The target is a DUF7718 domain-containing protein from Nitrospirota, and the sequence used here may be just one domain of it. The site centres on a β-strand near its N-terminus and extends to neighbouring strands and a helix.

Target sequence: MDKEYFLELEEGTIAYIYFKTENGDVVEFVVKLLLMLEGKWHEIMRYDSGHDCPHKDILNINGDVIRKIWYDFLDNGQALTMAITDMKENFEFYKERYQKWLKGN

The starting binder, an antibody Fv: VH: QVQLQQWGAGLLKPSETLSLTCAVYGGSFSNASWSWIRQPPGKGLEWIGEIMPNGITKYNPSLKSRVTISVDTSKNQFSLKLSSVTAADTAVYYCARVVVRSTGSRKINWGQGTLVTVSS VL: DVVMTQSPLSLPVTPGEPASISCRSSQSLLDIQGNNELDWYLQKPGQSPQLLIYLASNRASGVPDRFSGSGSGTDFTLKISRVEAEDVGVYYCMQSFEWPYTFGQGTKVEIK

The two are predicted to dock like this:
């Protein structure tokens, strides 16, 4: 079973959420933080289940992954829940950090 | 106060293409998912499909080969095309705006509905 | 596709009395976050549907307290504690657990 949807965090800031379940277990997920800039959505942070381990990617203004954090102590379901919670609680910090990088550039 | 207004041809012949447009007033266009739902006269509701903020579309498998949902962000409009219609496609068609907020609340606004009749 | 089954299909009510509508799904609607992906809509005569309840038990904005939703997994209930004349119409449950989203057959509530 696949599920794909967006959460509005605030105007111009949304979370993209995708996950796949098999027998009630999360076998794949992606959660992205997206910021609207100049008419386009920019991915500024991503959690996903790729490379057989849940991890978080932090992206710079060029779209490069500049930091990767591994959560090898979490299963995919736990990591998905953590990712969604992180988006809801901390998106303002991530947005402000990204915007500072735009100004410093 | 978000309002949706929809329009399109209400009478079609078999094999023609149904084409409906929905315009959004008083709310953000970019953050929402846009859905089409239909209701045959005297019958229940059927979900046709949706288009998401990133352009991803999901269609009811029963209609997938005939359905296209698209957006025109310059006009704050989205549209439905349903090809090769038959009498079975006669229904009231509704557009809907859906926003799922992180606080748990869901906002949904429906258009006024458009009756499309496919002659036999 | 997830099949949604409502009962009763027709519900004549006396104003001021309670009413109850059942909705059953062919599979569990409980997601991995603990939410039941089940909504309730009311379609009043001549109108578009309007959202009453989302995620099984949460009242939508502007919906009176007399409406309440309950249930989990496969069995869900909408209750109206005291039916008013403005509550007439067709009530639909809808699952948003998986594509395609599907509706129950509808329950027509009318004053007897």
């Amino acid at each position: 079973m696949d599920k794909e949807y967006f959460l509005e965090l605030e105007e111009g800031t949304i979370a993209y959420i995708y996950f796949k379940t098999e027998n009630g277990d999360v076998v794949e997920f992606v959660v992205k933080l997206l910021l609207m800039l100049e008419g386009k959505w920019h991915e500024i942070m991503r959690y996903d289940s790729g490379h057989d381990c849940p991890h978080k990617d932090i992206l710079n203004i060029n779209g490069d992954v500049i930091r990767k954090i591994w959560y090898d102590f979490l299963d995919n379901g736990q990591a998905l829940t953590m990712a969604i919670t992180d988006m809801k609680e901390n998106f303002e910090f991530y947005k402000e950090r990204y915007q500072k990088w735009l100004k410093g550039n | 106060q978000v309002q949706l207004q929809q329009w399109g041809a209400g009478l079609l012949k078999p094999s023609e293409t149904l084409s409906l447009t929905c315009a959004v007033y008083g709310g953000s266009f970019s953050n929402a998912s846009w859905s089409w739902i239909r209701q045959p006269p005297g019958k229940g509701l059927e979900w046709i499909g949706e288009i998401m903020p990133n352009g991803i579309t999901k269609y009811n498998p029963s209609l997938k080969s005939r359905v296209t949902i698209s957006v025109d962000t310059s006009k704050n409009q989205f549209s439905l095309k349903l090809s090769s219609v038959t009498a079975a496609d006669t229904a009231v068609y509704y557009c809907a705006r859906v926003v799922v907020r992180s606080t748990g609340s869901r906002k949904i606004n429906w258009g006024q509905g458009t009756l499309v009749t496919v002659s036999s | 596709d997830v099949v949604m089954t409502q009962s009763p299909l027709s519900l004549p009510v006396t104003p001021g009395e309670p009413a109850s509508i059942s909705c059953r799904s062919s599979q569990s609607l409980l997601d991995i976050q603990g939410n039941n992906e089940l909504d309730w809509y009311l379609q009043k005569p001549g109108q578009s549907p309007q959202l009453l309840i989302y995620l099984a038990s949460n009242r939508a904005s502007g919906v009176p307290d007399r409406f309440s939703g309950s249930g989990s997994g496969t069995d869900f209930t909408l209750k109206i504690s005291r039916v008013e004349a403005e509550d007439v119409g067709v009530y639909y449950c809808m699952q948003s657990f998986e594509w395609p989203y599907t509706f129950g057959q509808g329950t027509k509530v009318e004053i007897k």

All structures and outcomes here are computed, and none has been tested experimentally. Numbering runs sequentially along each chain, not by an antibody scheme. Binder residues are marked VH or VL, and all others belong to the target.

At the start, CDR-H3 forms backbone hydrogen bonds with Glu8 and CDR-H2 lies against Glu4 and Phe6. Salt bridges join VH Arg101 to Glu8, VH Lys58 to Glu4, and VL Glu37 to Lys3.

The first variant is VH N54F, in CDR-H2, where the asparagine rests against Phe6. It is predicted to bind more strongly than the starting design. The phenylalanine keeps Phe6 and also reaches Leu34 and Trp41, while VH Ile56 gains contact with Phe6. An aromatic ring probably suits this hydrophobic patch better than a small polar amide. This becomes the best design so far.

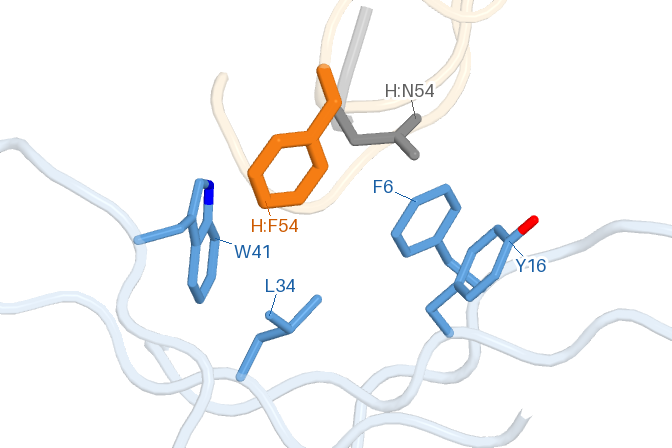
VH N54F, with the old side chain gray, the new one orange, and target residues Phe6, Tyr16, Leu34 and Trp41 blue. Here and below, any dashes link polar atoms that lie close in one sampled model; only those that persist from model to model count as bonds in the text.

VH F54A+I56L replaces that ring along with the nearby isoleucine, which touches Glu4 and Phe6. The pair is expected to weaken the complex. VH Ala54 only grazes Trp41, and VH Leu56 keeps Glu4 alone. Both lose Phe6, a likely cost, though their shares cannot be separated.

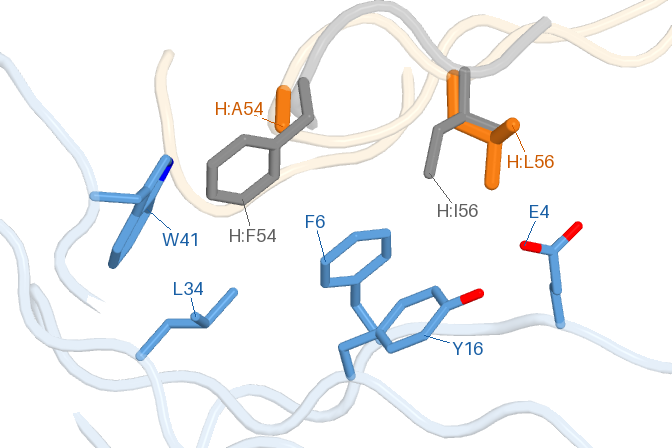
VH F54A+I56L beside Glu4, Phe6, Leu34 and Trp41.

VH N31L+I56D changes the CDR-H1 asparagine that hydrogen-bonds to Glu8 and the isoleucine lying on Glu4 and Phe6. Predicted binding deteriorates sharply. The model finds no reliable arrangement of the complex, so new contacts cannot be read. Leucine's side chain cannot hydrogen-bond, and aspartate could repel Glu4, but either explanation is conjecture.

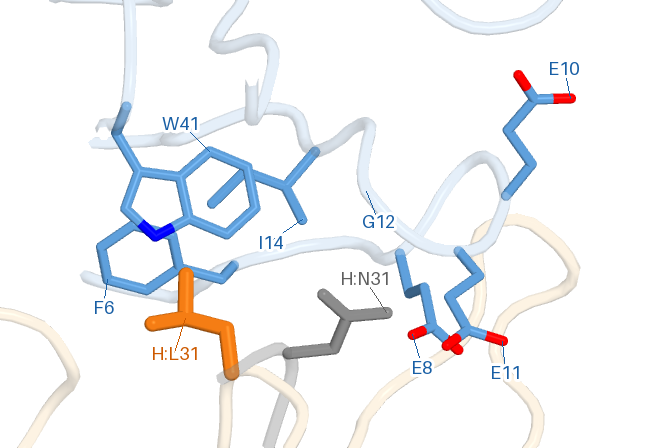
VH N31L near Glu8, Ile14 and Trp41.

VH N31S alters only the Glu8 hydrogen-bond partner. In the model, it leaves the interaction essentially alone. Serine also bonds to Glu8, so a hydroxyl can apparently stand in for the amide. The asparagine stays.

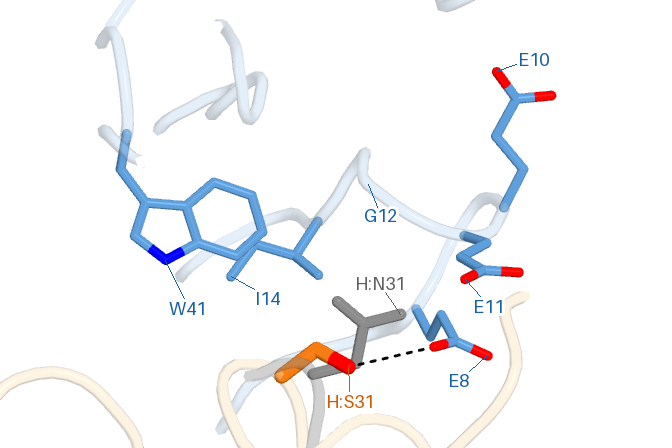
VH N31S near Glu8, Ile14 and Trp41.

VH S33T + VL E37D pairs a CDR-H1 serine that has no consistent target contact with the CDR-L1 glutamate bridging to Lys3. This variant is predicted to bind about as well as the best design so far. The threonine likewise finds no regular partner, and the shorter aspartate preserves the salt bridge, suggesting that either acid will serve. Neither mutation is kept.

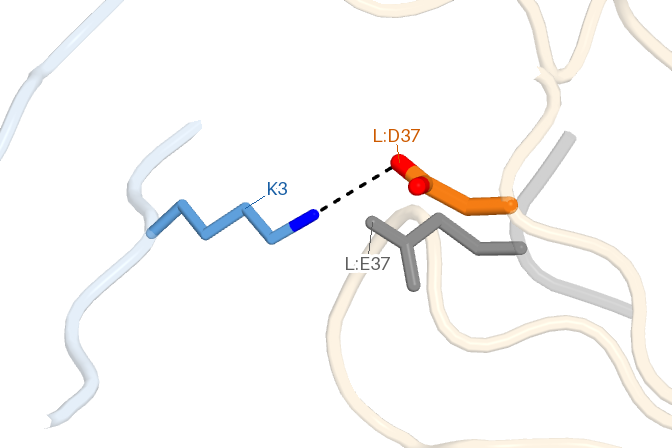
VL E37D opposite Lys3.

VL I32V shortens a CDR-L1 side chain that touches Phe19 and Leu80. It is expected to leave the complex about as stable as before. Valine keeps Phe19 and exchanges Leu80 for Val26, and VH Asn31 picks up Ile14. One hydrophobic contact seems to substitute for another, and the isoleucine is retained.

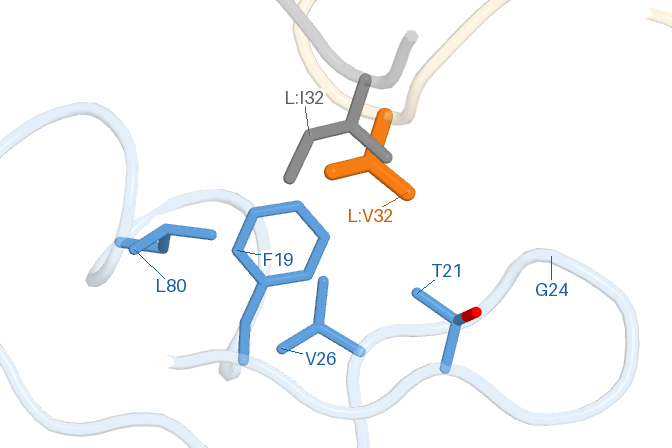
VL I32V among Phe19, Val26 and Leu80.

In VH V99A + VL F97L, the CDR-H3 valine lies against Glu8, while the CDR-L3 phenylalanine covers Met1 and hydrogen-bonds through its backbone to Lys3. Modelled binding deteriorates. Both smaller replacements scarcely reach those partners. CDR-H1 gains contacts with Glu11, Ile14 and Trp41, but these apparently do not make up for the lost packing. Either mutation, or both, could be responsible.

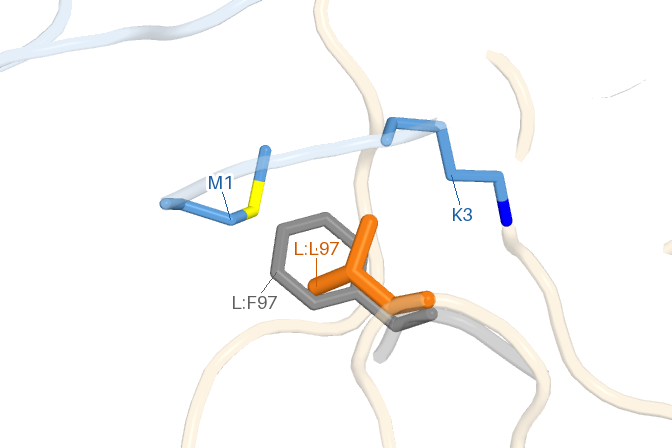
VL F97L beside Met1 and Lys3.

VL W99Y replaces the CDR-L3 tryptophan that lies across Lys3 and Glu4. The prediction is that it makes little difference to the interaction. Tyrosine gives up that packing and hydrogen-bonds to the Glu4 backbone, plausibly an even trade. It is not adopted.

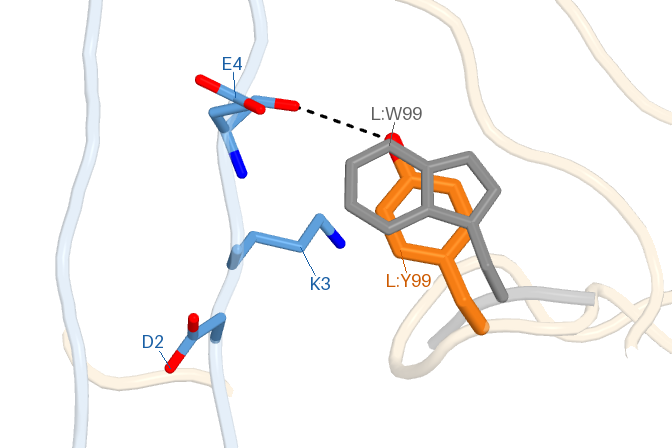
VL W99Y beside Asp2, Lys3 and Glu4.

VL F97Y adds a hydroxyl to the ring on Met1, at the residue whose backbone bonds to Lys3. The variant is predicted to be about equally effective as a binder. Tyrosine still covers Met1, although the backbone bond is no longer seen. Either ring seems adequate, and phenylalanine remains.

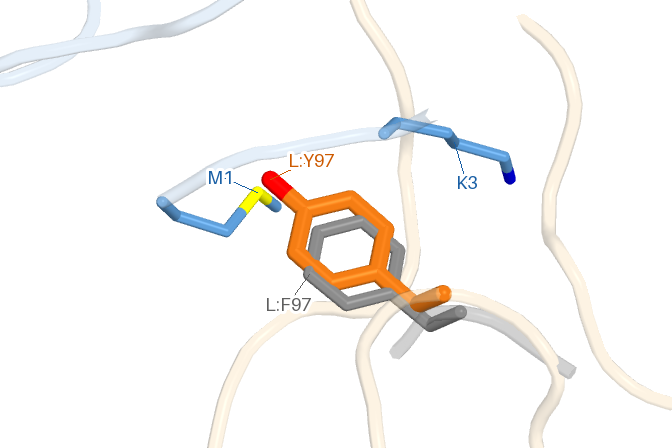
VL F97Y beside Met1 and Lys3.

VH I56V removes one methylene group from the side chain spanning Glu4 and Phe6. It is expected to weaken the complex. Valine loses Phe6 and only brushes Glu4. Although the substitution is conservative, this position appears to depend on isoleucine's reach and shape.

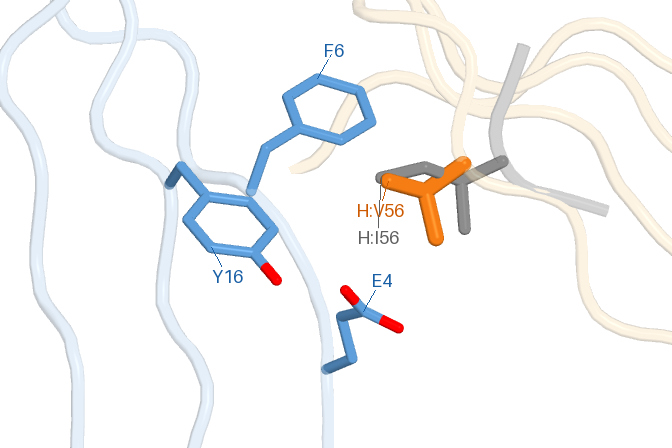
VH I56V near Glu4, Phe6 and Tyr16.

VH S30G strips the side chain from a CDR-H1 serine in marginal contact with Met36 and Trp41. Predicted binding persists largely unchanged. Glycine remains just within reach of Trp41, so the serine probably contributes little. The mutation is not carried forward.

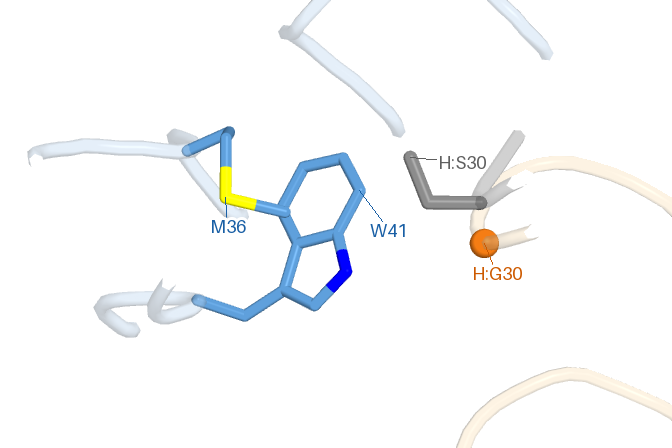
VH S30G near Met36 and Trp41.

VL E98Q neutralizes a CDR-L3 glutamate that only skims Met1 in the best design so far. In the model, it strengthens the interaction. Glutamine touches Met1 just as lightly, so the contacts do not explain the gain. Removing a negative charge may help near a glutamate-rich strand. The mutation joins VH N54F in the best design so far.

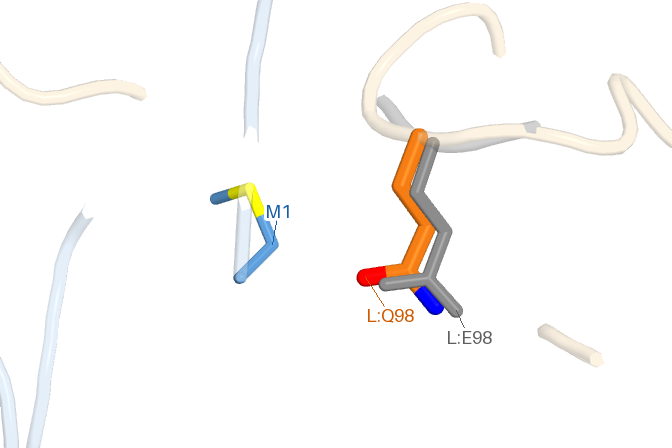
VL E98Q beside Met1.

VH F54W+V100N alters the ring on Phe6, Leu34 and Trp41, together with the CDR-H3 valine that touches Leu7 and bonds backbone to backbone with Glu8. This variant is predicted to be a much weaker binder. Tryptophan keeps Phe6 and Trp41 but trades Leu34 for Ile14 and Tyr16, and asparagine keeps the backbone bond but loses Leu7. VH Ile56 also loses Glu4 and Phe6, and VL Ser96 its bond to Lys3. The bulkier ring may displace its neighbours, or a polar amide may suit Leu7 poorly; the pair cannot distinguish these causes.

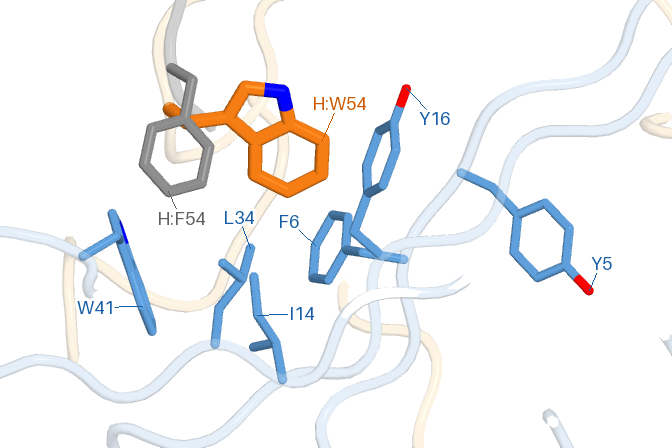
VH F54W among Phe6, Ile14, Tyr16, Leu34 and Trp41.

VH F54R + VL S96Y changes the same ring and the CDR-L3 serine whose backbone bonds to Lys3. The pair is expected to weaken the complex. Tyrosine preserves that bond, whereas arginine loses Phe6 and Leu34, keeps Trp41 and comes close to the positively charged Lys32. CDR-H1 gains contacts, but others disappear, including the backbone bond from VH Ser102 to Glu8. Lost packing and charge repulsion are plausible causes, though the tyrosine may also contribute.

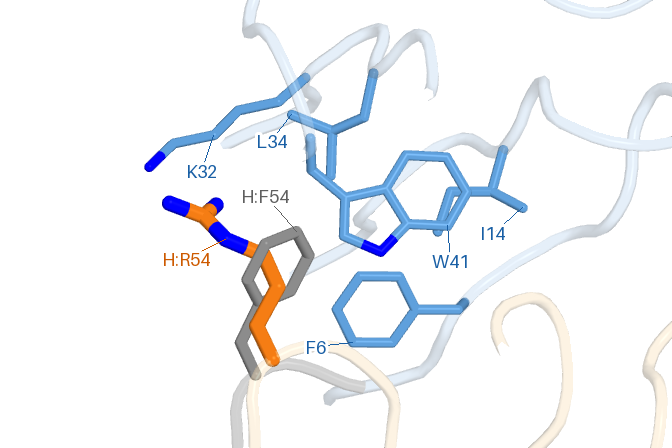
VH F54R near Phe6, Lys32, Leu34 and Trp41.

VH I56K puts a positive charge in place of the isoleucine on Glu4 and Phe6. Binding is predicted to deteriorate. The lysine forms a salt bridge with Glu4 but loses Phe6, and VH Lys58 gives up its own bridge for a hydrogen bond to the Glu4 backbone. The salt bridge thus seems merely to change hands, at the expense of hydrophobic packing.

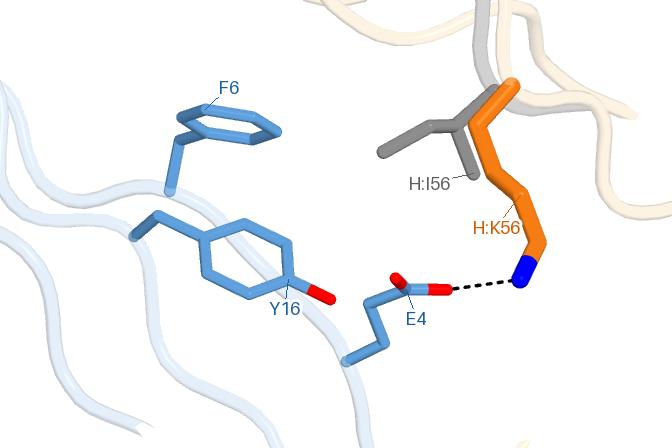
VH I56K near Glu4, Phe6 and Tyr16.

VH N31Y + VL W99R replaces the asparagine bonded to Glu8 and the tryptophan on Lys3 and Glu4. The combination is predicted to strengthen the interaction. Tyrosine gives up the Glu8 bond but fits against Glu11, Gly12, Ile14 and Trp41 and hydrogen-bonds to the Gly12 backbone. Arginine bonds to the Glu4 backbone, while VL Ser96 loses its bond to Lys3. The broad tyrosine contact is a plausible source of the gain, but neither mutation is tested alone. Both are kept.

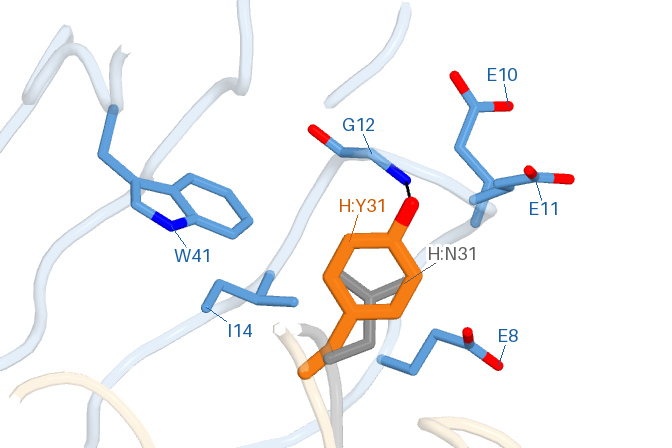
VH N31Y among Glu8, Glu11, Gly12, Ile14 and Trp41.

The best design overall carries VH N31Y+N54F and VL E98Q+W99R. It is predicted to bind far better than the starting design, and its interface is modelled with confidence.

Final sequence: VH: QVQLQQWGAGLLKPSETLSLTCAVYGGSFSYASWSWIRQPPGKGLEWIGEIMPFGITKYNPSLKSRVTISVDTSKNQFSLKLSSVTAADTAVYYCARVVVRSTGSRKINWGQGTLVTVSS VL: DVVMTQSPLSLPVTPGEPASISCRSSQSLLDIQGNNELDWYLQKPGQSPQLLIYLASNRASGVPDRFSGSGSGTDFTLKISRVEAEDVGVYYCMQSFQRPYTFGQGTKVEIK

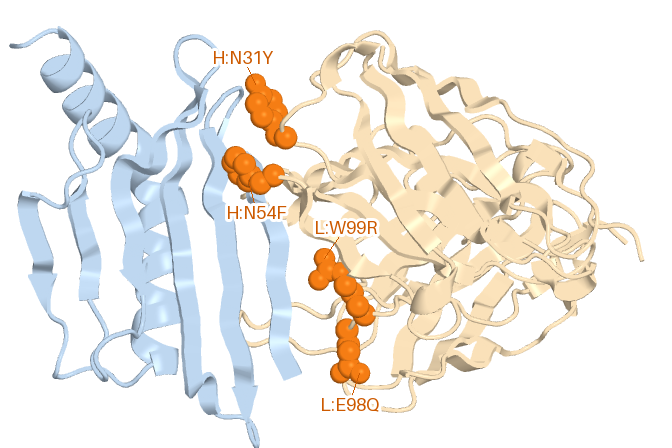
The final complex, with the target pale blue, the binder pale orange and the side chains that differ from the start as orange spheres.

The predictions favor a binder that holds the N-terminal strand and covers the hydrophobic surface beside it. VH Val100 and VH Ser102 make backbone bonds to Glu8, supported by packing from VH Val99 on Glu8 and VH Val100 on Leu7. Positive side chains at VH 58 and VH 101 meet Glu4 and Glu8, and an acid of either length at VL 37 meets Lys3. Phenylalanine is favored at VH 54, against Phe6, Leu34 and Trp41, with isoleucine at VH 56 reaching Phe6.

Around this core, the predictions favor neutral glutamine over glutamate at VL 98, and tyrosine at VH 31 together with arginine at VL 99. They accept either isoleucine or valine at VL 32, and either phenylalanine or tyrosine at VL 97. They argue against shortening or charging VH 56. More tentatively, since these mutations come only in pairs, they disfavor a tiny, charged or larger residue at VH 54, a polar one at VH 100, and smaller ones at VH 99 and VL 97.